# A nanobody against a phosphopantetheine-binding protein

The target was a phosphopantetheine-binding protein from Paenibacillaceae: MTIHDKISEIVAMVFRIDPENVKKMSGDELLSTIGMDSINCMEIVVNIEEEFSVTFNDEELLLDNLNTLNKLAQIVEQKTSEHTMS

The starting nanobody, numbered sequentially rather than by an antibody scheme, was: QVQLVETGGGLVQAGGSLRLSCAASGRISSAHVIAWFRQAPGTEREFVALIRRDGRTLYADSVKGRFVISRDNDKNMAYLQMNSLKSEDTAIYYCGALKTVRLSGKSAGSDNIYWGQGTQVTVSS

Predicted structure:
């Protein structure tokens, strides 16, 4: 599965909706439209950390950095590239 | 199953300190993350701090440098040390246990947050 596919499955799991419905969303659609708040945002972050073995820092926890599938994927891609390059 | 009870709240003057405790009656050690959230009247619950099973921490910007989260898995306890308290810190503080699994894991349906009843912190100026 791609990074985006895995993130879509994590989001679907946290919101308890069908993963296929999340995969159909535009990657730039605001996750607030399916009910993101600070609680489920933290659930998504923690699950992403476990799935990809990465760690978010405090600056990355701004909601504007986490509020679409594309933004979440971009952070994960950056962090997995950093582990590979470092 | 995990039941959580927060203690240590109370009335404190601005600039003062409190230490909140979160006691679990179940296996808190199975939780990947222990977190504190707080809720002031008329607002949604907001994230305060979390501590991962391996001890790595994460803090909201509003409390960074003033609050310290810790956990003791052997005693089924988590703690929030709150220093340099401000009136803006007045809220009900909730402890939560977040269980996570990898997508390849076996624990489907175990992703719930378990919440305590909350403890009131009131900071007077």
């Amino acid at each position: 599965m791609t990074i985006h596919d895995k993130i879509s499955e994590i989001v679907a799991m946290v919101f308890r909706i069908d993963p296929e419905n999340v995969k159909k969303m535009s990657g730039d659609e605001l996750l607030s439209t399916i009910g993101m708040d600070s609680i489920n945002c933290m659930e998504i972050v923690v699950n992403i950390e476990e799935e990809f073995s990465v760690t978010f820092n405090d600056e990355e926890l701004l909601l504007d950095n986490l509020n679409t599938l594309n933004k979440l994927a971009q952070i994960v891609e950056q962090k997995t590239s950093e582990h590979t390059m470092s | 199953q995990v039941q959580l009870v927060e203690t240590g709240g109370g009335l404190v003057q601005a600039g003062g300190s409190l230490r909140l405790s979160c006691a679990a009656s179940g296996r808190i050690s199975s939780a990947h993350v222990i977190a504190w959230f707080r809720q002031a009247p008329g607002t949604e619950r907001e994230f305060v701090a979390l501590i991962r099973r391996d001890g790595r921490t994460l803090y909201a910007d509003s409390v960074k440098g003033r609050f310290v989260i810790s956990r003791d898995n052997d005693k089924n306890m988590a703690y929030l040390q709150m220093n340099s308290l401000k009136s803006e810190d007045t809220a009900i503080y909730y402890c939560g246990a977040l269980k996570t699994v990898r997508l390849s894991g076996k624990s489907a349906g175990s992703d719930n947050i378990y919440w305590g009843q909350g403890t009131q912190v009131t900071v007077s100026s």

Every structure and binding outcome here was predicted, and none was measured.

## The CDR3 edge and the CDR2 salt bridge

K106Y was evaluated for its effect on binding, and the prediction was favorable. In the binder's CDR3, Lys106 had made no lasting contact, whereas Tyr106 lay against the target's Met13, plausibly because an aromatic ring suits methionine's nonpolar side chain. Elsewhere, the binder's Tyr59, Lys64 and Leu98 gained contacts with target Asp58, Glu59 and Met42, respectively. This mutant became the parent sequence.

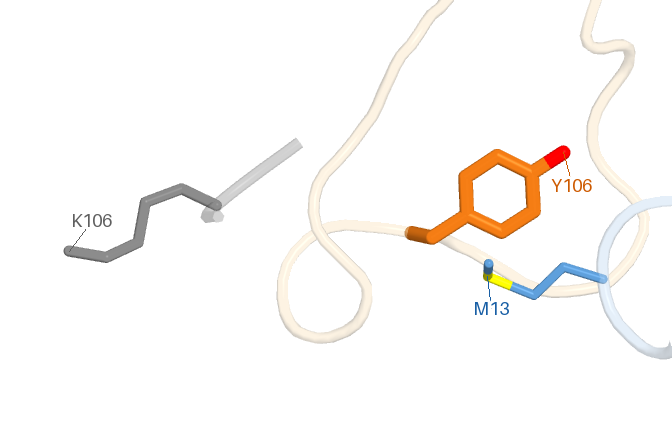
K106Y beside target Met13, with the old binder laid onto the new pose, the old side chain gray, the new one orange and the target blue. These views use one predicted model apiece and draw its polar contacts as dashes; the text follows the consensus of the predictions, so the two can differ.

Once R52L was made, the predicted interaction was severely undermined. Arg52 in CDR2 had formed a salt bridge with target Glu49 and a hydrogen bond to the backbone of target Phe56. Leucine can do neither, and the mutant could not be placed reliably on the target. The swap was dropped.

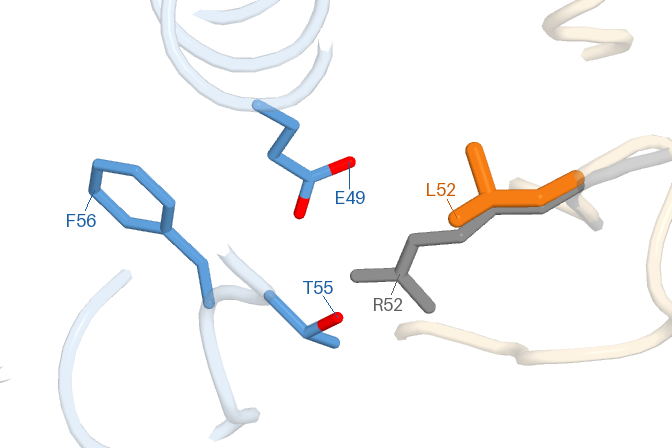
R52L laid onto the parent's pose, with target Glu49, Thr55 and Phe56.

Following R52K, the binder was again predicted to bind far more weakly. Lysine kept the charge, yet no dependable pose emerged. This suggested that holding target Glu49 and Phe56 together required arginine's reach and its broad guanidinium group, so the binder kept Arg52.

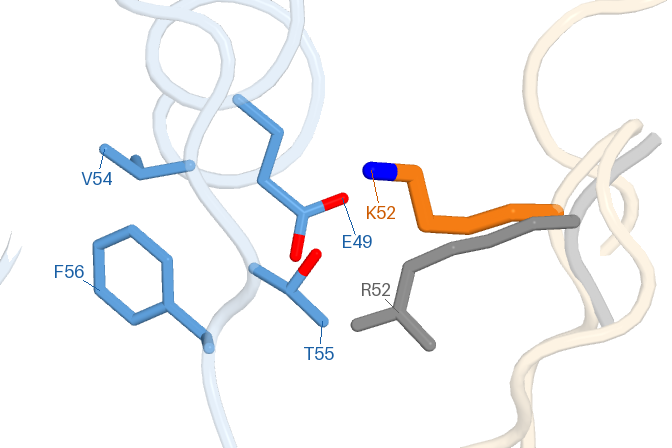
R52K laid onto the parent's pose, with target Glu49, Val54, Thr55 and Phe56.

## CDR3 along the target's helices, and the CDR2 flank

With T100V and L103P together, the modelled grip loosened. The binder's Val100 still lay against target Val46 and Glu50 and added Asn47, but lost threonine's hydrogen bond to Glu50. The binder's Leu103 had nestled among target Lys6, Glu9, Ile10 and Glu51; proline only grazed that patch, and binder Tyr106 lost its contact with target Met13. Proline's short reach was a plausible cause, though the swap was not tested alone. The pair was discarded.

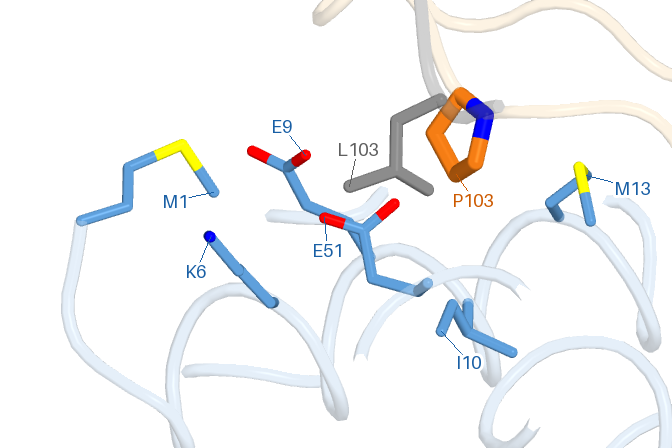
L103P among target residues including Lys6, Glu9, Ile10 and Glu51.

For T57Q with K99D, the computed verdict was strongly unfavorable. The binder's Thr57 and Lys99 had only brushed target Asp58 and Asn47, respectively, yet the mutant had no convincing pose. Such light contacts did not explain the loss, although a new negative charge may have suited this acidic target poorly. Neither swap was kept.

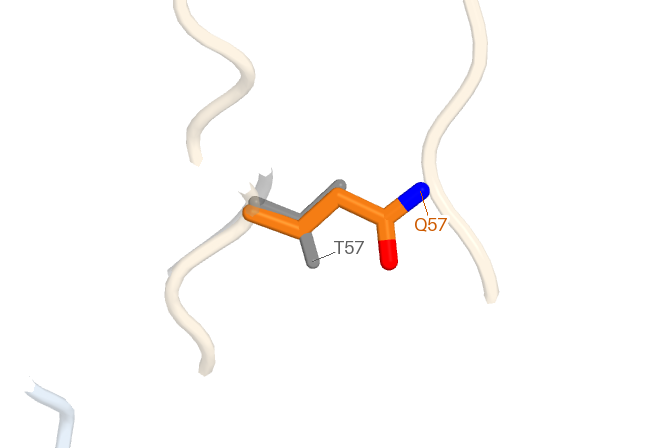
T57Q laid onto the parent's pose, with no target residue near enough to draw.

Once G109R was made, the predicted interaction was weakened. The binder's Gly109 had hydrogen-bonded through its backbone to target Arg16, while Arg109 found no steady partner. Contacts from binder Lys64 to target Glu59 and from binder Leu98 to target Met42 also disappeared. The loop may have needed glycine's flexibility, or the two arginines may have repelled each other. Glycine stayed.

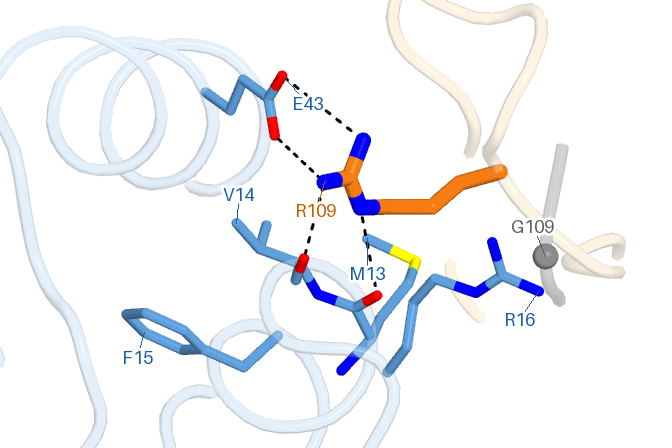
G109R with target Met13, Val14, Phe15, Arg16 and Glu43, the old binder laid onto the new pose.

Following K99R and L103I, the binder was expected to bind more strongly. Its Arg99 made a backbone hydrogen bond to target Asn47, which lysine had hardly reached. Its Ile103 retained leucine's packing against target Lys6, Glu9, Ile10 and Glu51 and added a backbone hydrogen bond to Glu51. These conservative swaps perhaps seated the main chain better, but their shares could not be separated. Both entered the parent sequence.

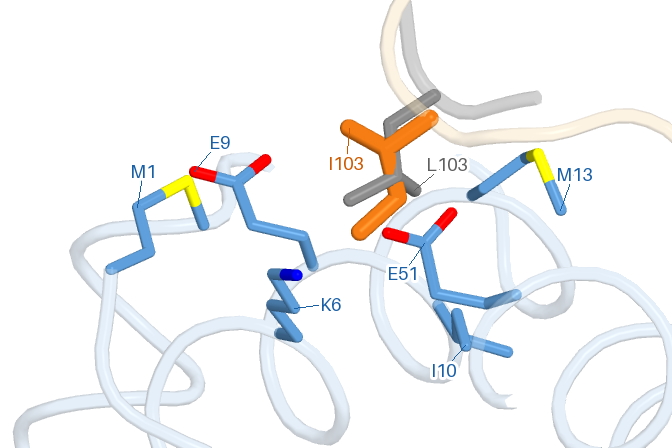
L103I among target residues including Lys6, Glu9, Ile10 and Glu51.

## The surface around the target's Val46

The predicted grip of the L98W mutant loosened sharply. The binder's Leu98 had fitted against Met42, Glu43 and Val46 on a target helix. With tryptophan there was no trustworthy pose, probably because the double ring was too bulky for that space. Leucine was retained.

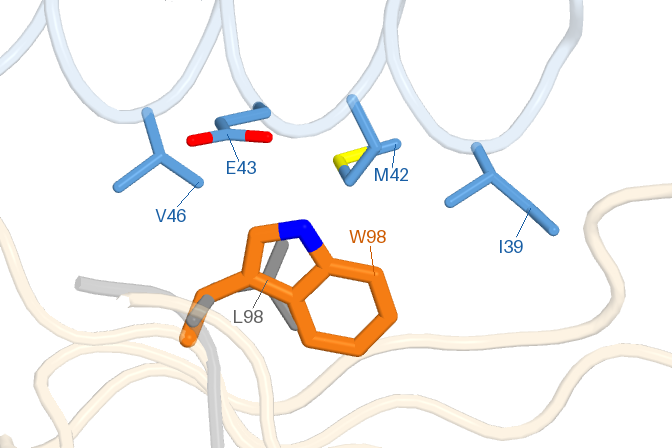
L98W with target Ile39, Met42, Glu43 and Val46.

R52F and L58A were assessed together, and the prediction was strongly unfavorable. The binder's Phe52 lost arginine's bonds to target Glu49 and Phe56 and rested on Leu61 instead. The binder's Leu58 had covered target Asn57, Asp58 and Leu61, but alanine reached only Leu61. The pose shifted, and binder Phe47 left target Ser38 and Met42. Binder Arg56 took over the bonds to Glu49 and Phe56 while giving up target Thr55, apparently without making good the loss. Both swaps were dropped.

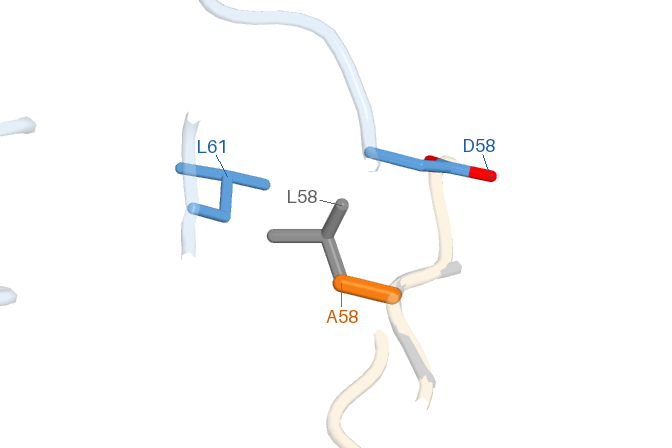
L58A with target Asp58 and Leu61, the old binder laid onto the new pose.

Once T100V and A108P were made, the modelled interaction was strengthened. The binder's Val100 touched target Val46 and Glu50 just as threonine had, and neither alanine nor proline at binder position 108 made a steady contact, so the contacts left the gain unexplained. Valine may have better matched the nonpolar Val46, or proline may have stiffened the loop. Both were carried forward, and valine's presence here cast further suspicion on L103P in the earlier pair.

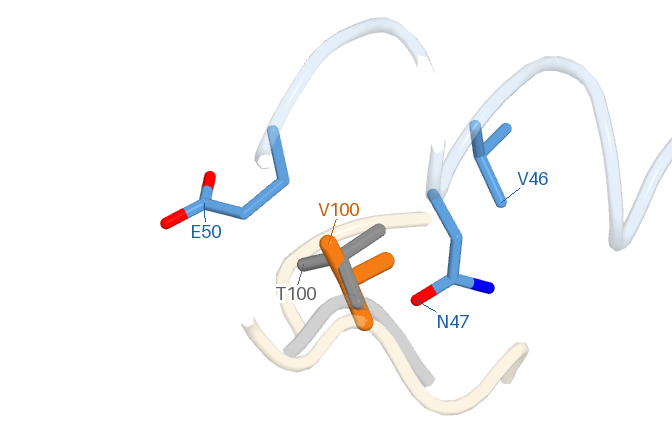
T100V with target Val46, Asn47 and Glu50.

Following V101T, predicted binding was much weaker. The binder's Val101 had leaned on target Met13 and made a backbone hydrogen bond to target Asn47, whereas threonine only skimmed both. Exchanging a methyl group for a hydroxyl apparently unsettled the loop in this parent sequence, and the swap was rejected.

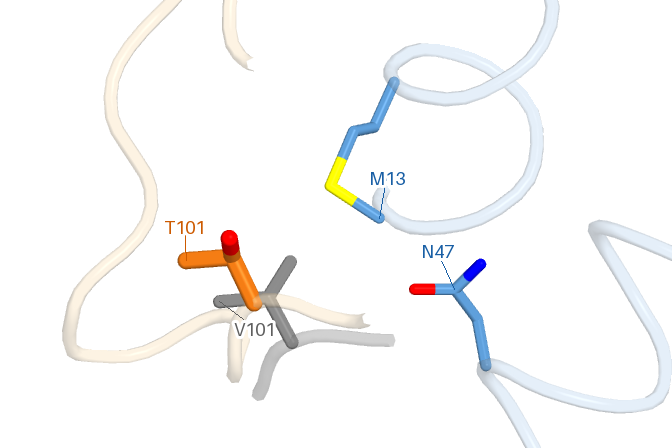
V101T with target Met13 and Asn47.

The computed grip of the mutant carrying L98F and Y106L loosened greatly. The binder's Phe98 touched target Met42, Glu43 and Val46, where leucine in this parent touched only Val46, but Leu106 lost tyrosine's contact with target Met13. Other contacts rearranged: binder His32 gained target Val46 and Glu49, while binder Tyr59 and Lys64 lost contacts with target Asp58. Crowding at 98, the missing ring at 106, or both could have been responsible. Neither swap was kept.

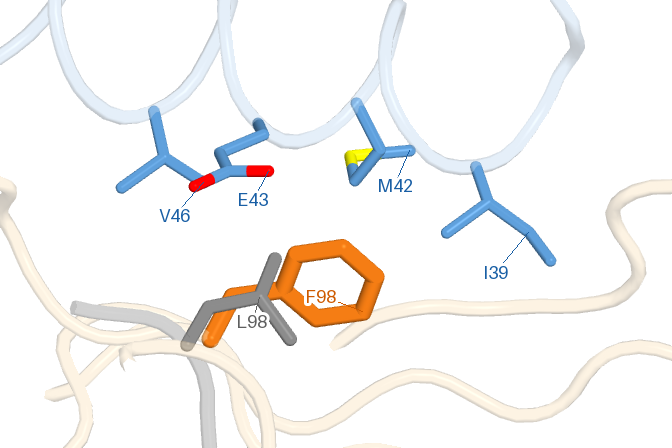
L98F with target Ile39, Met42, Glu43 and Val46.

## CDR3 near the target's Arg16, Asn47 and Glu50

S107D and S110E were evaluated as a pair, and the prediction was favorable. Binder position 107 remained without a steady partner, and Glu110 kept serine's backbone hydrogen bond to target Arg16. No new contact explained the gain, though longer-range attraction between the added acids and Arg16 was possible. Both joined the parent sequence.

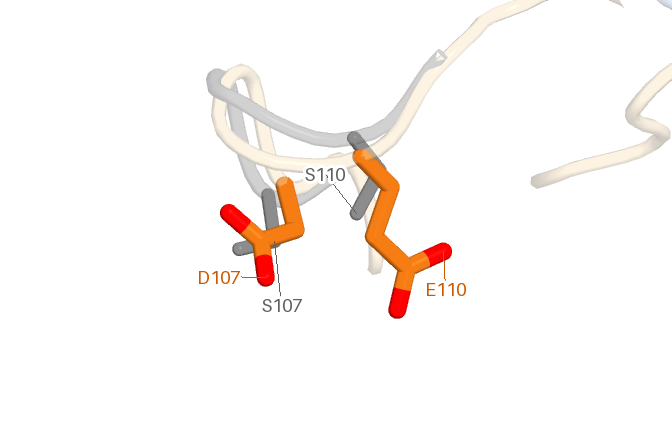
S107D and S110E, with no target residue near enough to draw.

Once V101T and D111P were made, the predicted interaction stayed about as in the parent sequence. The binder's Thr101 preserved the backbone hydrogen bond to target Asn47, and Pro111, like aspartate, only grazed target Arg16. Val101 no longer rested on target Met13 in this parent, so threonine perhaps had less to disturb than before; alternatively, proline compensated. The parent sequence was unchanged.

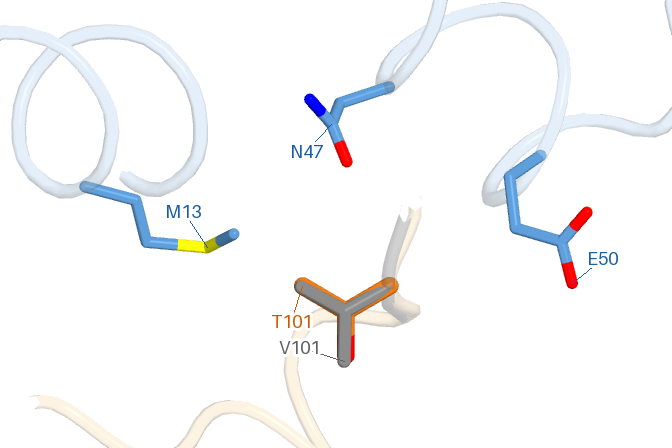
V101T with target Met13, Asn47 and Glu50.

Following R102K and N112D, the binder was expected to bind far more weakly. Its Arg102 had formed a salt bridge with target Glu50; lysine still lay against that residue but traded the bridge for a hydrogen bond to its backbone. The binder's Asn112 had hydrogen-bonded to the backbone of target Val14, and aspartate lost this link, plausibly because its side chain lacks a donor. Among other shifts, binder Ile103 slipped off target Lys6. Either swap could have done the damage, and both were discarded.

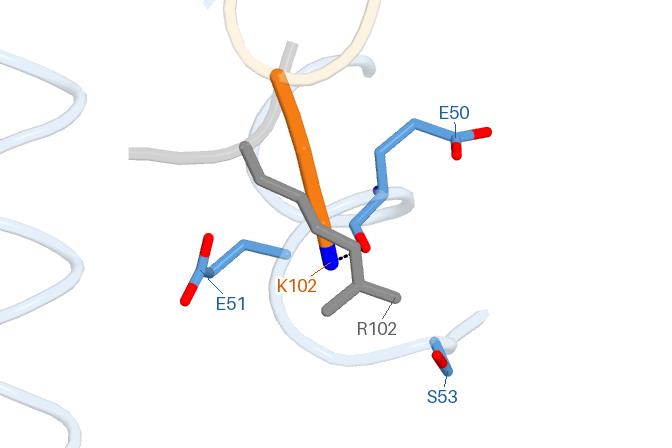
R102K with target Glu50, Glu51 and Ser53.

With R99E and D111N, the modelled grip loosened drastically. The binder's Arg99 had made a backbone hydrogen bond to target Asn47 while sitting near the like-charged target Arg16, which binder Asp111 only brushed. Glutamate might have eased that repulsion, yet no reliable pose was found. Both mutants with an acid at 99 thus fared badly, perhaps through repulsion from the target's glutamates, although each carried a second swap. The pair was dropped.

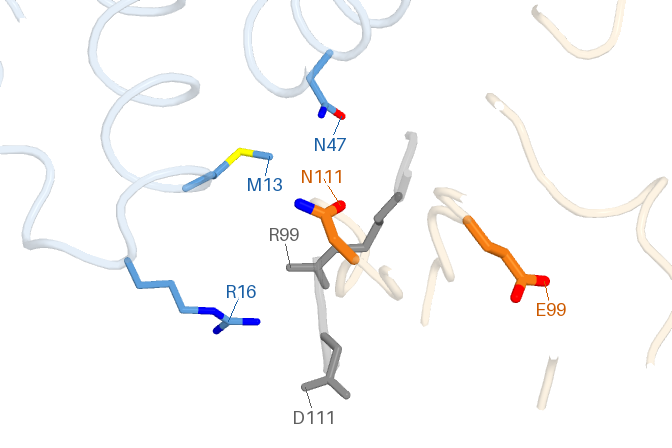
R99E and D111N laid onto the parent's pose, with target Met13, Arg16 and Asn47.

## The whole interface

The best design carried K99R, T100V, L103I, K106Y, S107D, A108P and S110E. It had a confidently modelled interface and was predicted to bind far better than the starting nanobody.

Its sequence was: QVQLVETGGGLVQAGGSLRLSCAASGRISSAHVIAWFRQAPGTEREFVALIRRDGRTLYADSVKGRFVISRDNDKNMAYLQMNSLKSEDTAIYYCGALRVVRISGYDPGEDNIYWGQGTQVTVSS

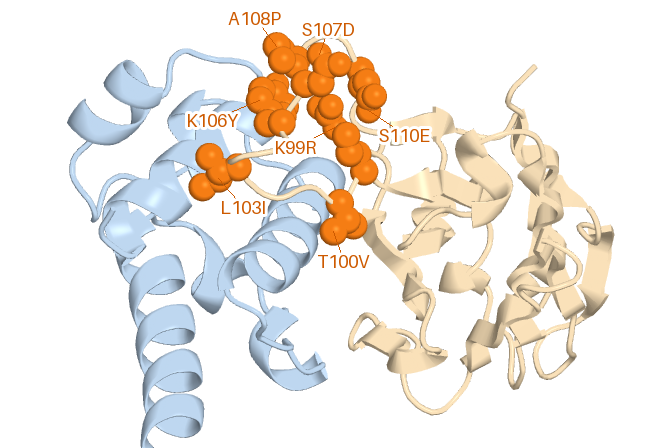
The final complex, with the target pale blue, the binder pale orange and side chains that differ from the start shown as orange spheres.

In CDR2, the predictions favored arginine at 52, joining target Glu49 and Phe56, with Leu58 nearby against target Leu61. The binder's framework residues Phe37, Arg45, Phe47 and Trp115 covered target Ile39 and Met42, although they were never varied.

In CDR3, the favored designs had medium-sized nonpolar side chains at 98, 100, 101 and 103, and tyrosine at 106 against target Met13. They also kept Arg99, Arg102 for target Glu50, Gly109 near target Arg16 and Asn112 for the backbone of target Val14. Proline at 108 and acids at 107 and 110 were favored, but only as parts of pairs.

The predictions argued most directly against replacing the binder's Arg52, even with lysine, and against tryptophan at 98 or arginine at 109. Threonine at 101 was costly alone and tolerated in another context. Paired swaps cast less certain doubt on acids at 99 or 112, lysine at 102, proline at 103, phenylalanine at 98 and smaller side chains at 58 or 106.